# Recognizing the strands of YnfN with a nanobody

A tyrosine stands out on one strand of YnfN, a protein from Enterobacteriaceae, offering a binder both an aromatic ring and a hydroxyl group. Here a series of nanobody variants is ranked against the surrounding surface, each compared with the incumbent, the best design so far. All structures and binding outcomes come from computation, not measurement.

The target sequence: MRKLIVFFNGNDPYLIEVGEHLDSLRLEYPDTTNIDLQIMSFLYPGRDIIEECFFASDRQLDEREIIQAREMLY

The starting nanobody: EVQLVESGGGLVQPGRSLTLSCAASGFTVSDRGMGWYRQAPGKQRELVAAITPNGKIYADSVKGRFTISRDNAKNSIYLQMNSLRPEDTALYYCAAGDGALSLQMAYWGQGTQVTVSS

Structure prediction before any mutation:
Amino acid sequence: MRKLIVFFNGNDPYLIEVGEHLDSLRLEYPDTTNIDLQIMSFLYPGRDIIEECFFASDRQLDEREIIQAREMLY
Amino acid sequence: EVQLVESGGGLVQPGRSLTLSCAASGFTVSDRGMGWYRQAPGKQRELVAAITPNGKIYADSVKGRFTISRDNAKNSIYLQMNSLRPEDTALYYCAAGDGALSLQMAYWGQGTQVTVSS
């Protein structure tokens, strides 16, 4: 399984484990509306090699937010 | 001690429906991220659906057909599976995270088998 960082509904990001070939998720807001989010990747500078980091977001992110979330959650 | 006990699996024909149940003990279901995963023979375990206090998540392959829900009075979660297809055949696991917004699953049930076949 692949680790996915989710940024959703203005809440703190969280991790979920998903299938390695999954391209998108459907998320449901508390008001029962939903959104389809594409799974994106980011190249994270790991200790020994650059690592692929996967995320999905209902808002625009900058790289700093993604790096910070990975460091907090991993 | 956290325990998760799945039930509701079985053999059904394509196009039919099933409801899976997961009874939780050792924690309150409203306090944790929880979800359903499935594993078919020879394949990796995959997310089906998850629920947190902040919302619900569905894998693309089941969106529009499956619904996750929570019943706090019975301390249980459910998976309503409609329009079942042969590719939904798998062992279905209930899982719980270690915190309210954690979907890194720390606790797993034993699984309940769903078989969709003519």
């Amino acid at each position: 399984m692949r680790k996915l960082i989710v940024f959703f509904n203005g809440n703190d990001p969280y991790l979920i484990e998903v299938g390695e070939h999954l391209d998108s998720l459907r998320l449901e807001y508390p008001d029962t509306t939903n959104i389809d989010l594409q799974i994106m990747s980011f190249l994270y500078p790991g200790r020994d090699i650059i690592e692929e980091c996967f995320f999905a977001s209902d808002r625009q992110l900058d790289e700093r937010e993604i790096i910070q979330a990975r460091e907090m959650l991993y | 001690e956290v325990q998760l006990v799945e039930s509701g699996g079985g053999l059904v024909q394509p196009g039919r429906s099933l409801t899976l149940s997961c009874a939780a003990s050792g924690f309150t279901v409203s306090d944790r991220g929880m979800g359903w995963y499935r594993q078919a023979p020879g394949k990796q375990r995959e997310l089906v659906a998850a629920i947190t206090p902040n919302g619900k998540i569905y894998a693309d392959s089941v969106k529009g057909r499956f619904t996750i829900s929570r019943d706090n009075a019975k301390n249980s979660i459910y998976l309503q599976m409609n329009s079942l297809r042969p590719e939904d055949t798998a062992l279905y696991y209930c899982a719980a995270g270690d915190g309210a917004l954690s979907l890194q699953m720390a606790y797993w049930g034993q699984g309940t088998q769903v078989t969709v076949s003519s």

Numbering runs sequentially along each chain and follows no antibody scheme. In the starting model, the tyrosine, target Y14, is contacted by binder I57 in CDR2 and L103 in CDR3. Both loops form backbone hydrogen bonds with target strands, while the binder's framework residues Y37 and L47 lie against target M1 and I16 to V18.

## 1. K56→Y

The binder receives K56→Y, and the predicted outcome is a decline in binding. In CDR2, K56 lies against target E28, joined to it by a salt bridge and a backbone hydrogen bond. Tyrosine cannot supply the positive charge, which may be why the variant has no reliable docked arrangement.

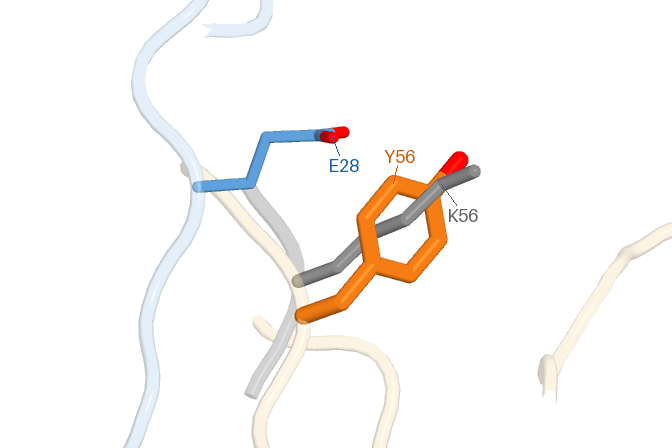
Binder K56→Y is shown beside target E28, with the old side chain gray, the new one orange and the target blue. In every panel, a dashed line is a polar contact in that particular model; the discussion ignores those that don't recur across predictions.

## 2. N54→R

If we introduce N54→R, we can expect looser binding. The binder's N54, also in CDR2, rests against target N11. Arginine replaces a compact, neutral amide with a long, charged chain that may fit this target loop poorly, although the resulting pose is too uncertain to tell.

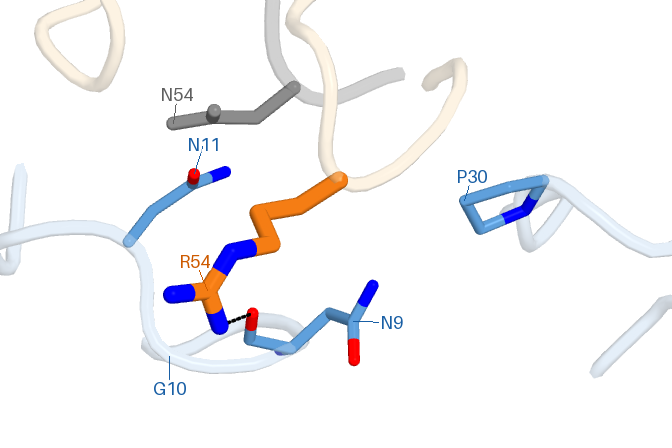
Binder N54→R is shown with target N9, G10, N11 and P30.

## 3. N54→L

The complex with the binder bearing N54→L is likely looser than with the incumbent. Leucine is close to asparagine in size, yet the model cannot place this variant with confidence. Polarity or shape may therefore matter beside target N11.

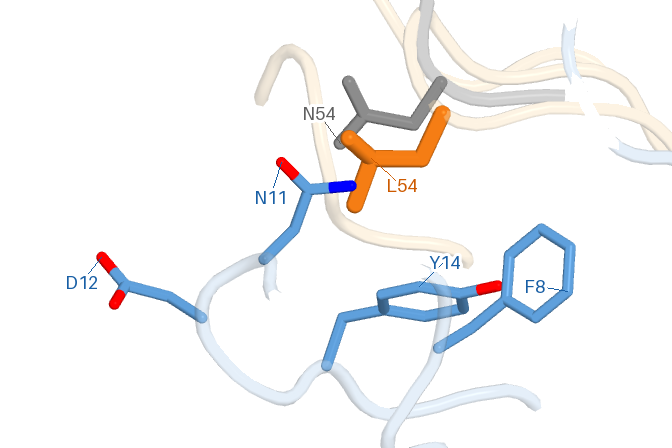
Binder N54→L is laid onto the incumbent's pose, near target F8, N11, D12 and Y14.

## 4. Y58→V

The computed outcome of Y58→V for target engagement is a loss. Binder Y58, in CDR2, forms a backbone hydrogen bond with target R26. Valine could in principle do the same, so this contact does not explain why the variant lacks a dependable pose.

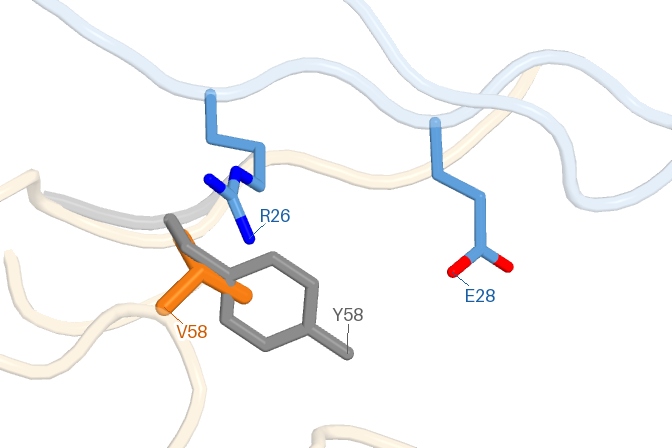
Binder Y58→V is overlaid on the incumbent's pose, with target R26 and E28.

## 5. K56→D + A59→L

When K56→D + A59→L is introduced into the incumbent, predicted binding is weakened. Aspartate puts a negative charge where lysine pairs with target E28, and leucine enlarges a CDR2 alanine that only grazes target L22 and L25. No convincing complex emerges. Repulsion and crowding are both plausible, but their effects cannot be separated.

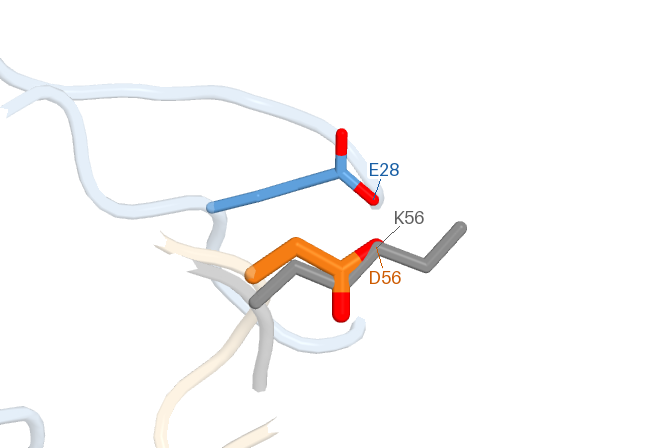
Binder K56→D is superimposed on the incumbent's pose, beside target E28.

## 6. K56→L

The substitution is K56→L, and modelled binding declines. Leucine retains some of lysine's hydrocarbon character but cannot form the salt bridge to target E28, and the binder's placement becomes uncertain. Nonpolar contact alone appears insufficient here.

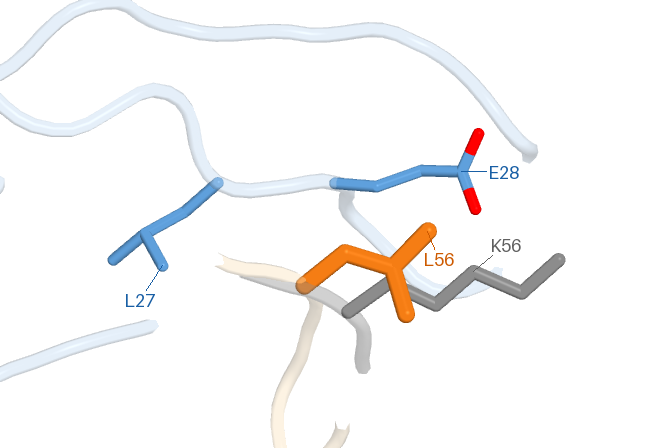
Binder K56→L is shown with target L27 and E28.

## 7. K56→W

If we introduce K56→W, the prediction is looser binding. Tryptophan offers a broad ring in exchange for the ion pair with target E28, and no settled pose results. Every replacement tried at this position removes the positive charge, the simplest explanation for their shared outcome.

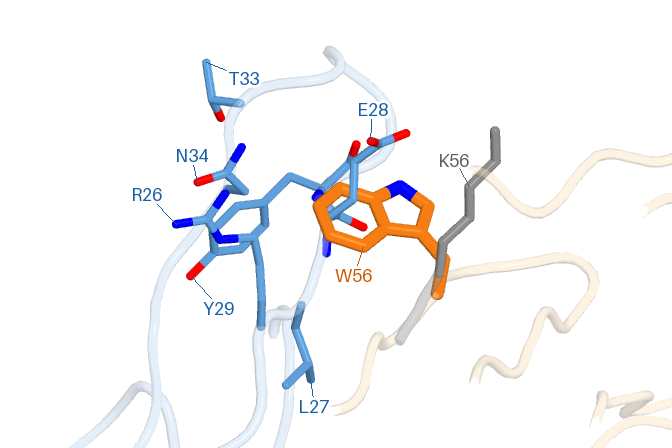
Binder K56→W is laid onto the incumbent's pose, among target R26, L27, E28, Y29, T33 and N34.

## 8. Y58→E

With Y58→E in the binder, the complex is likely looser than the incumbent's. Glutamate might seem a natural partner for target R26, whose backbone bonds to that of binder Y58, but acidic target E28 is also nearby. Neither glutamate nor valine yields a trustworthy pose, suggesting that the tyrosine may help support the binder's local structure.

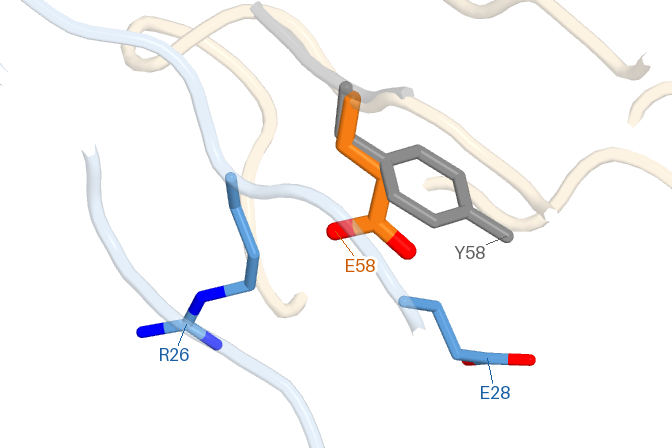
Binder Y58→E is overlaid on the incumbent's pose, with target R26 and E28.

## 9. L101→G

For engagement of the target, L101→G brings a predicted improvement. This CDR3 position only brushes target Y14, whether as leucine or glycine. Farther along the loop, however, binder Q104 gains a backbone hydrogen bond with target L15. Glycine permits backbone angles that other residues disfavor, and may let the loop align better with the target strand. The substitution is carried forward.

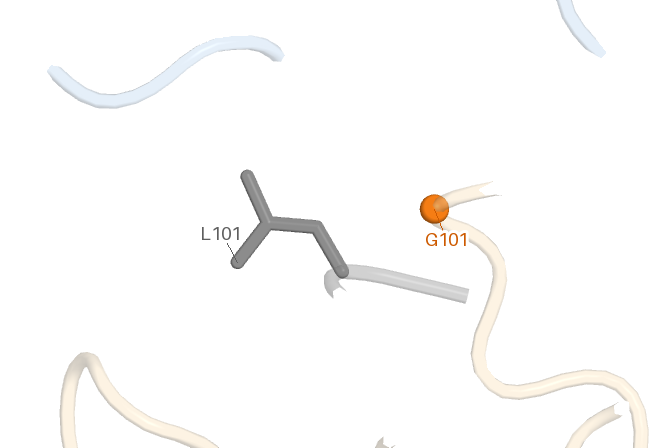
Binder L101→G is shown with no target residue close enough to be drawn.

## 10. M105→F

When M105→F is introduced into the new incumbent, computed binding is essentially unchanged. In CDR3, methionine has only marginal contact with target E17, whereas phenylalanine packs against target I16. Meanwhile, binder L103 and Q104 lose their backbone hydrogen bonds with target L15. Gain and loss may offset each other, and M105 stays.

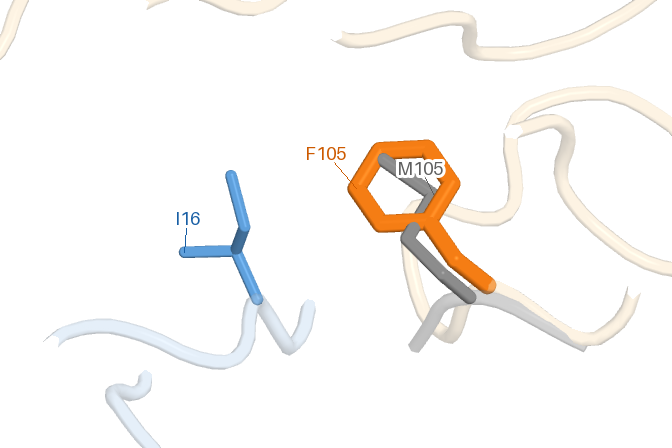
Binder M105→F is shown beside target I16.

## 11. N54→L

The substitution N54→L is now made in the binder carrying G101, and predicted binding declines sharply. The asparagine's contact with target N11 again gives way to an unresolved complex. The drop may be larger than in design 3 because this incumbent has more to lose.

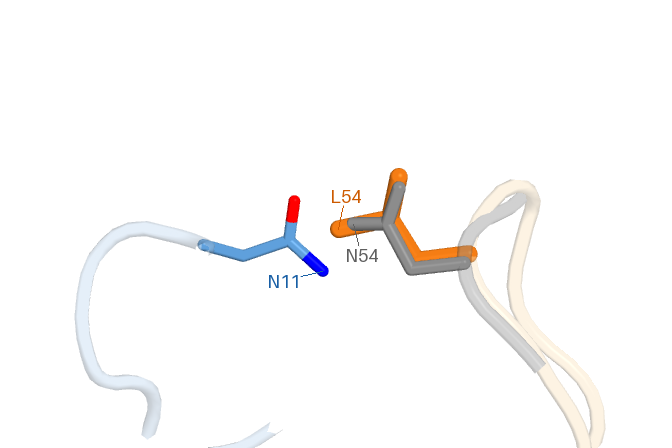
Binder N54→L is shown beside target N11.

## 12. N54→H

If we introduce N54→H, we can expect much looser binding. Like the asparagine that meets target N11, histidine can donate and accept hydrogen bonds, yet the variant cannot be docked reliably. Polarity alone seems inadequate, and asparagine's size or backbone preferences may also count.

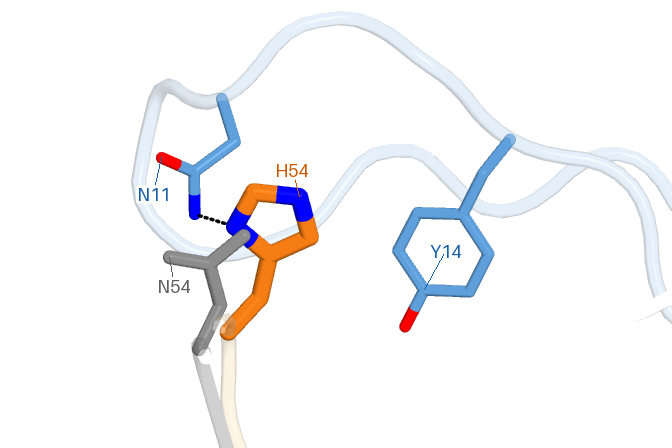
Binder N54→H is shown with target N11 and Y14.

## 13. G55→I + Q104→N

The binder bearing G55→I + Q104→N is predicted to form a far tighter complex than the incumbent. In CDR2, G55 merely skims target E28, whereas isoleucine packs against the hydrophobic cluster of target F8, Y14 and L27. In CDR3, the shorter N104 keeps glutamine's backbone hydrogen bond with target L15 but gives up its packing there.

Neighboring contacts shift as well. Binder T52 now lies against target Y14 and hydrogen-bonds to it. Binder N54 and I57 lose their packing against target N11 and Y14, respectively, and binder L103 loses its backbone bond to target L15. Covering the cluster plausibly outweighs these losses, but neither substitution is tested alone. Both are carried forward.

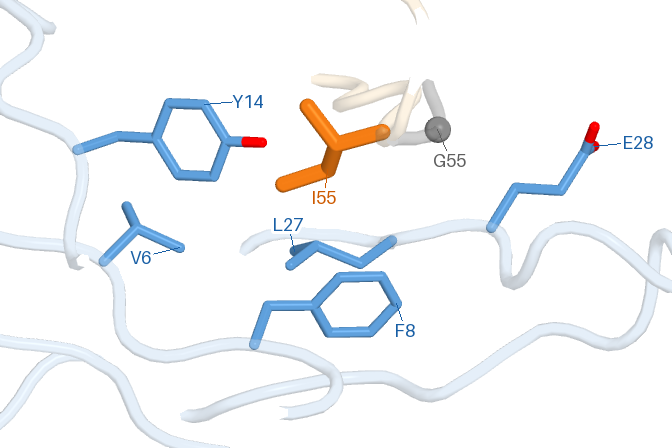
Binder G55→I is shown with target V6, F8, Y14, L27 and E28.

## 14. N54→Y + A59→L

The modelled outcome of N54→Y + A59→L is a large loss of engagement. In the incumbent, N54 lightly touches target F8, N11, Y14 and P30, while A59 sits at the edge of target L22, S24 and L25. Enlarging both leaves no credible pose. Light contact need not mean spare room, though either substitution could be responsible.

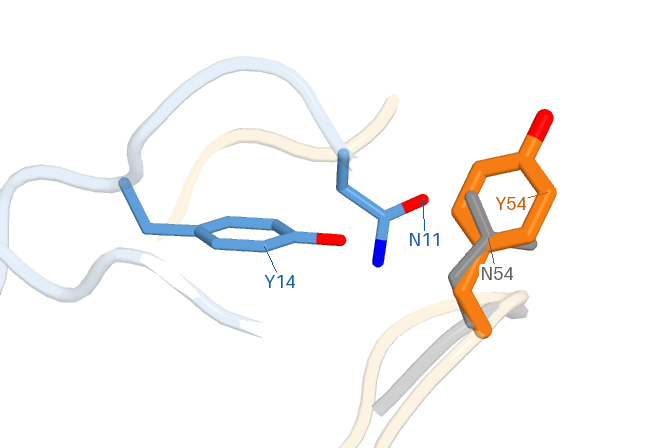
Binder N54→Y is laid onto the incumbent's pose, near target N11 and Y14.

## 15. M105→F

When M105→F is introduced into this incumbent, predicted binding holds about steady. Methionine now has no persistent target contact. Phenylalanine again reaches target I16, and binder Y37 gains packing against target E17. The contacts do not explain why these additions bring no benefit, and M105 is retained.

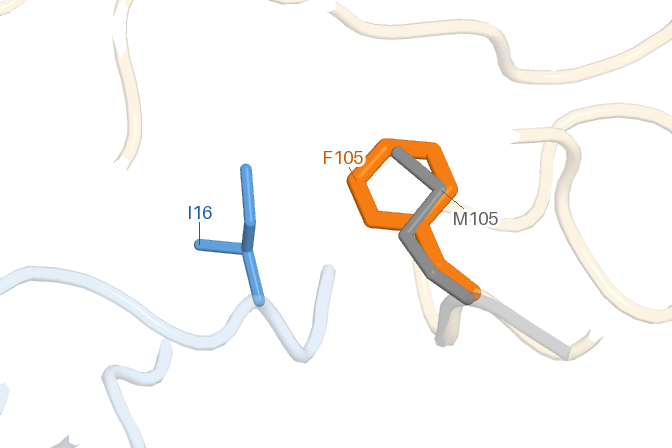
Binder M105→F is shown with target I16.

## 16. T52→W

The binder receives T52→W, and the result is a steep decline in computed binding. In CDR2, tryptophan packs against target Y14 and I16 but lacks threonine's hydrogen bond to Y14. Although binder I57 gains contact with target V6, binder L103 loses its packing against target Y14, and binder N104 its backbone bond with target L15. The bulky ring probably displaces CDR3 from the strand.

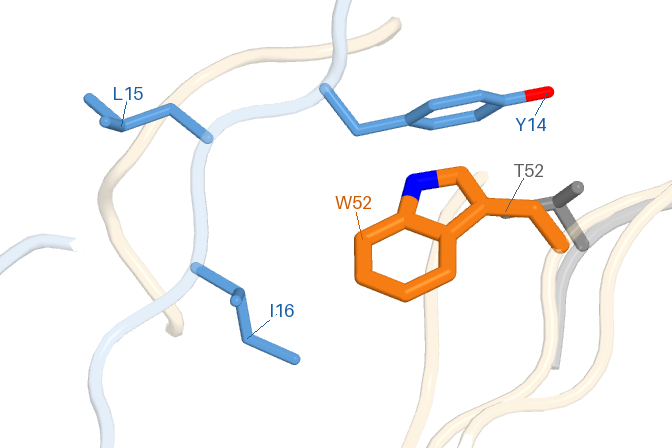
Binder T52→W is shown with target Y14, L15 and I16.

## 17. I55→V

If we introduce I55→V, we can expect tighter binding. Valine is one carbon smaller than isoleucine but still packs against target F8, Y14 and L27. In the binder's framework, Q44 gains a hydrogen bond to the backbone of target M1. The smaller side chain may let the whole nanobody seat more comfortably, and it is kept.

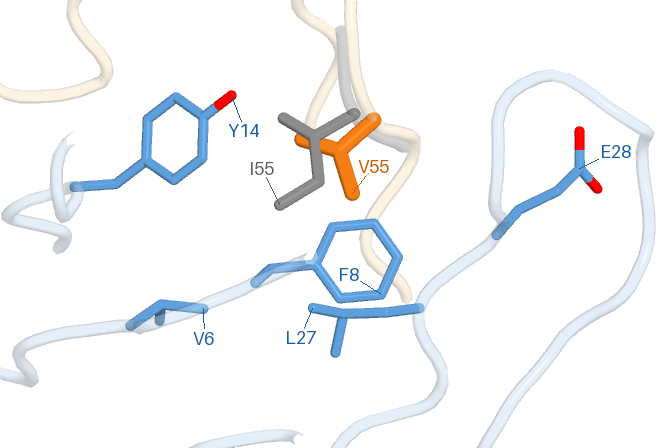
Binder I55→V is shown with target V6, F8, Y14, L27 and E28.

## What YnfN wants from a binder

The best design overall is design 17, which differs from the start by G55→V + L101→G + Q104→N. It is predicted to bind far better than the start, with a confidently modelled interface.

Its sequence: EVQLVESGGGLVQPGRSLTLSCAASGFTVSDRGMGWYRQAPGKQRELVAAITPNVKIYADSVKGRFTISRDNAKNSIYLQMNSLRPEDTALYYCAAGDGAGSLNMAYWGQGTQVTVSS

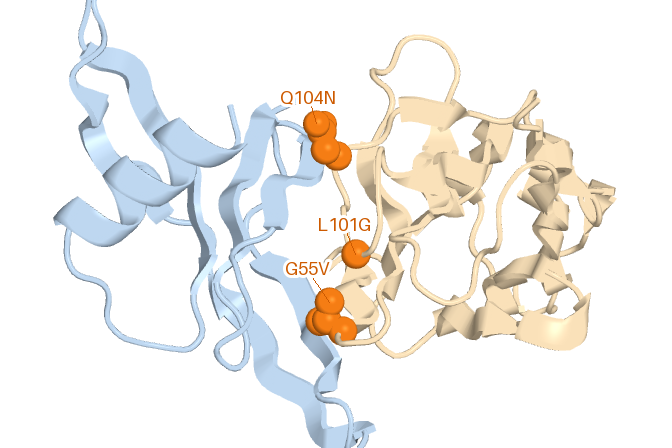
The whole final complex is shown with the target pale blue, the binder pale orange and the side chains that differ from the start as orange spheres.

The predictions favor a binder that pairs its backbone with the target's strands: binder K56, Y58 and D60 with target E28, R26 and S24, and binder N104 with target L15. Salt bridges join binder K56 to target E28 and binder K63 to target D36. Binder L47, I57 and L103 cover hydrophobic strand residues, while binder Y37, Q44 and R45 meet target M1, although these positions are not varied.

Around target Y14, the models prefer a compact fit. Binder position 55 suits a branched hydrophobic side chain, valine more than isoleucine, and position 52 a small, hydrogen-bonding threonine. Elsewhere in the binder, they favor asparagine at 54, lysine at 56, tyrosine at 58 and glycine at 101, and are indifferent between methionine and phenylalanine at 105. They argue against removing the charge at 56, replacing N54 or Y58, and putting a large ring at 52. Leucine at 59 is also suspect, though it appears only alongside other substitutions.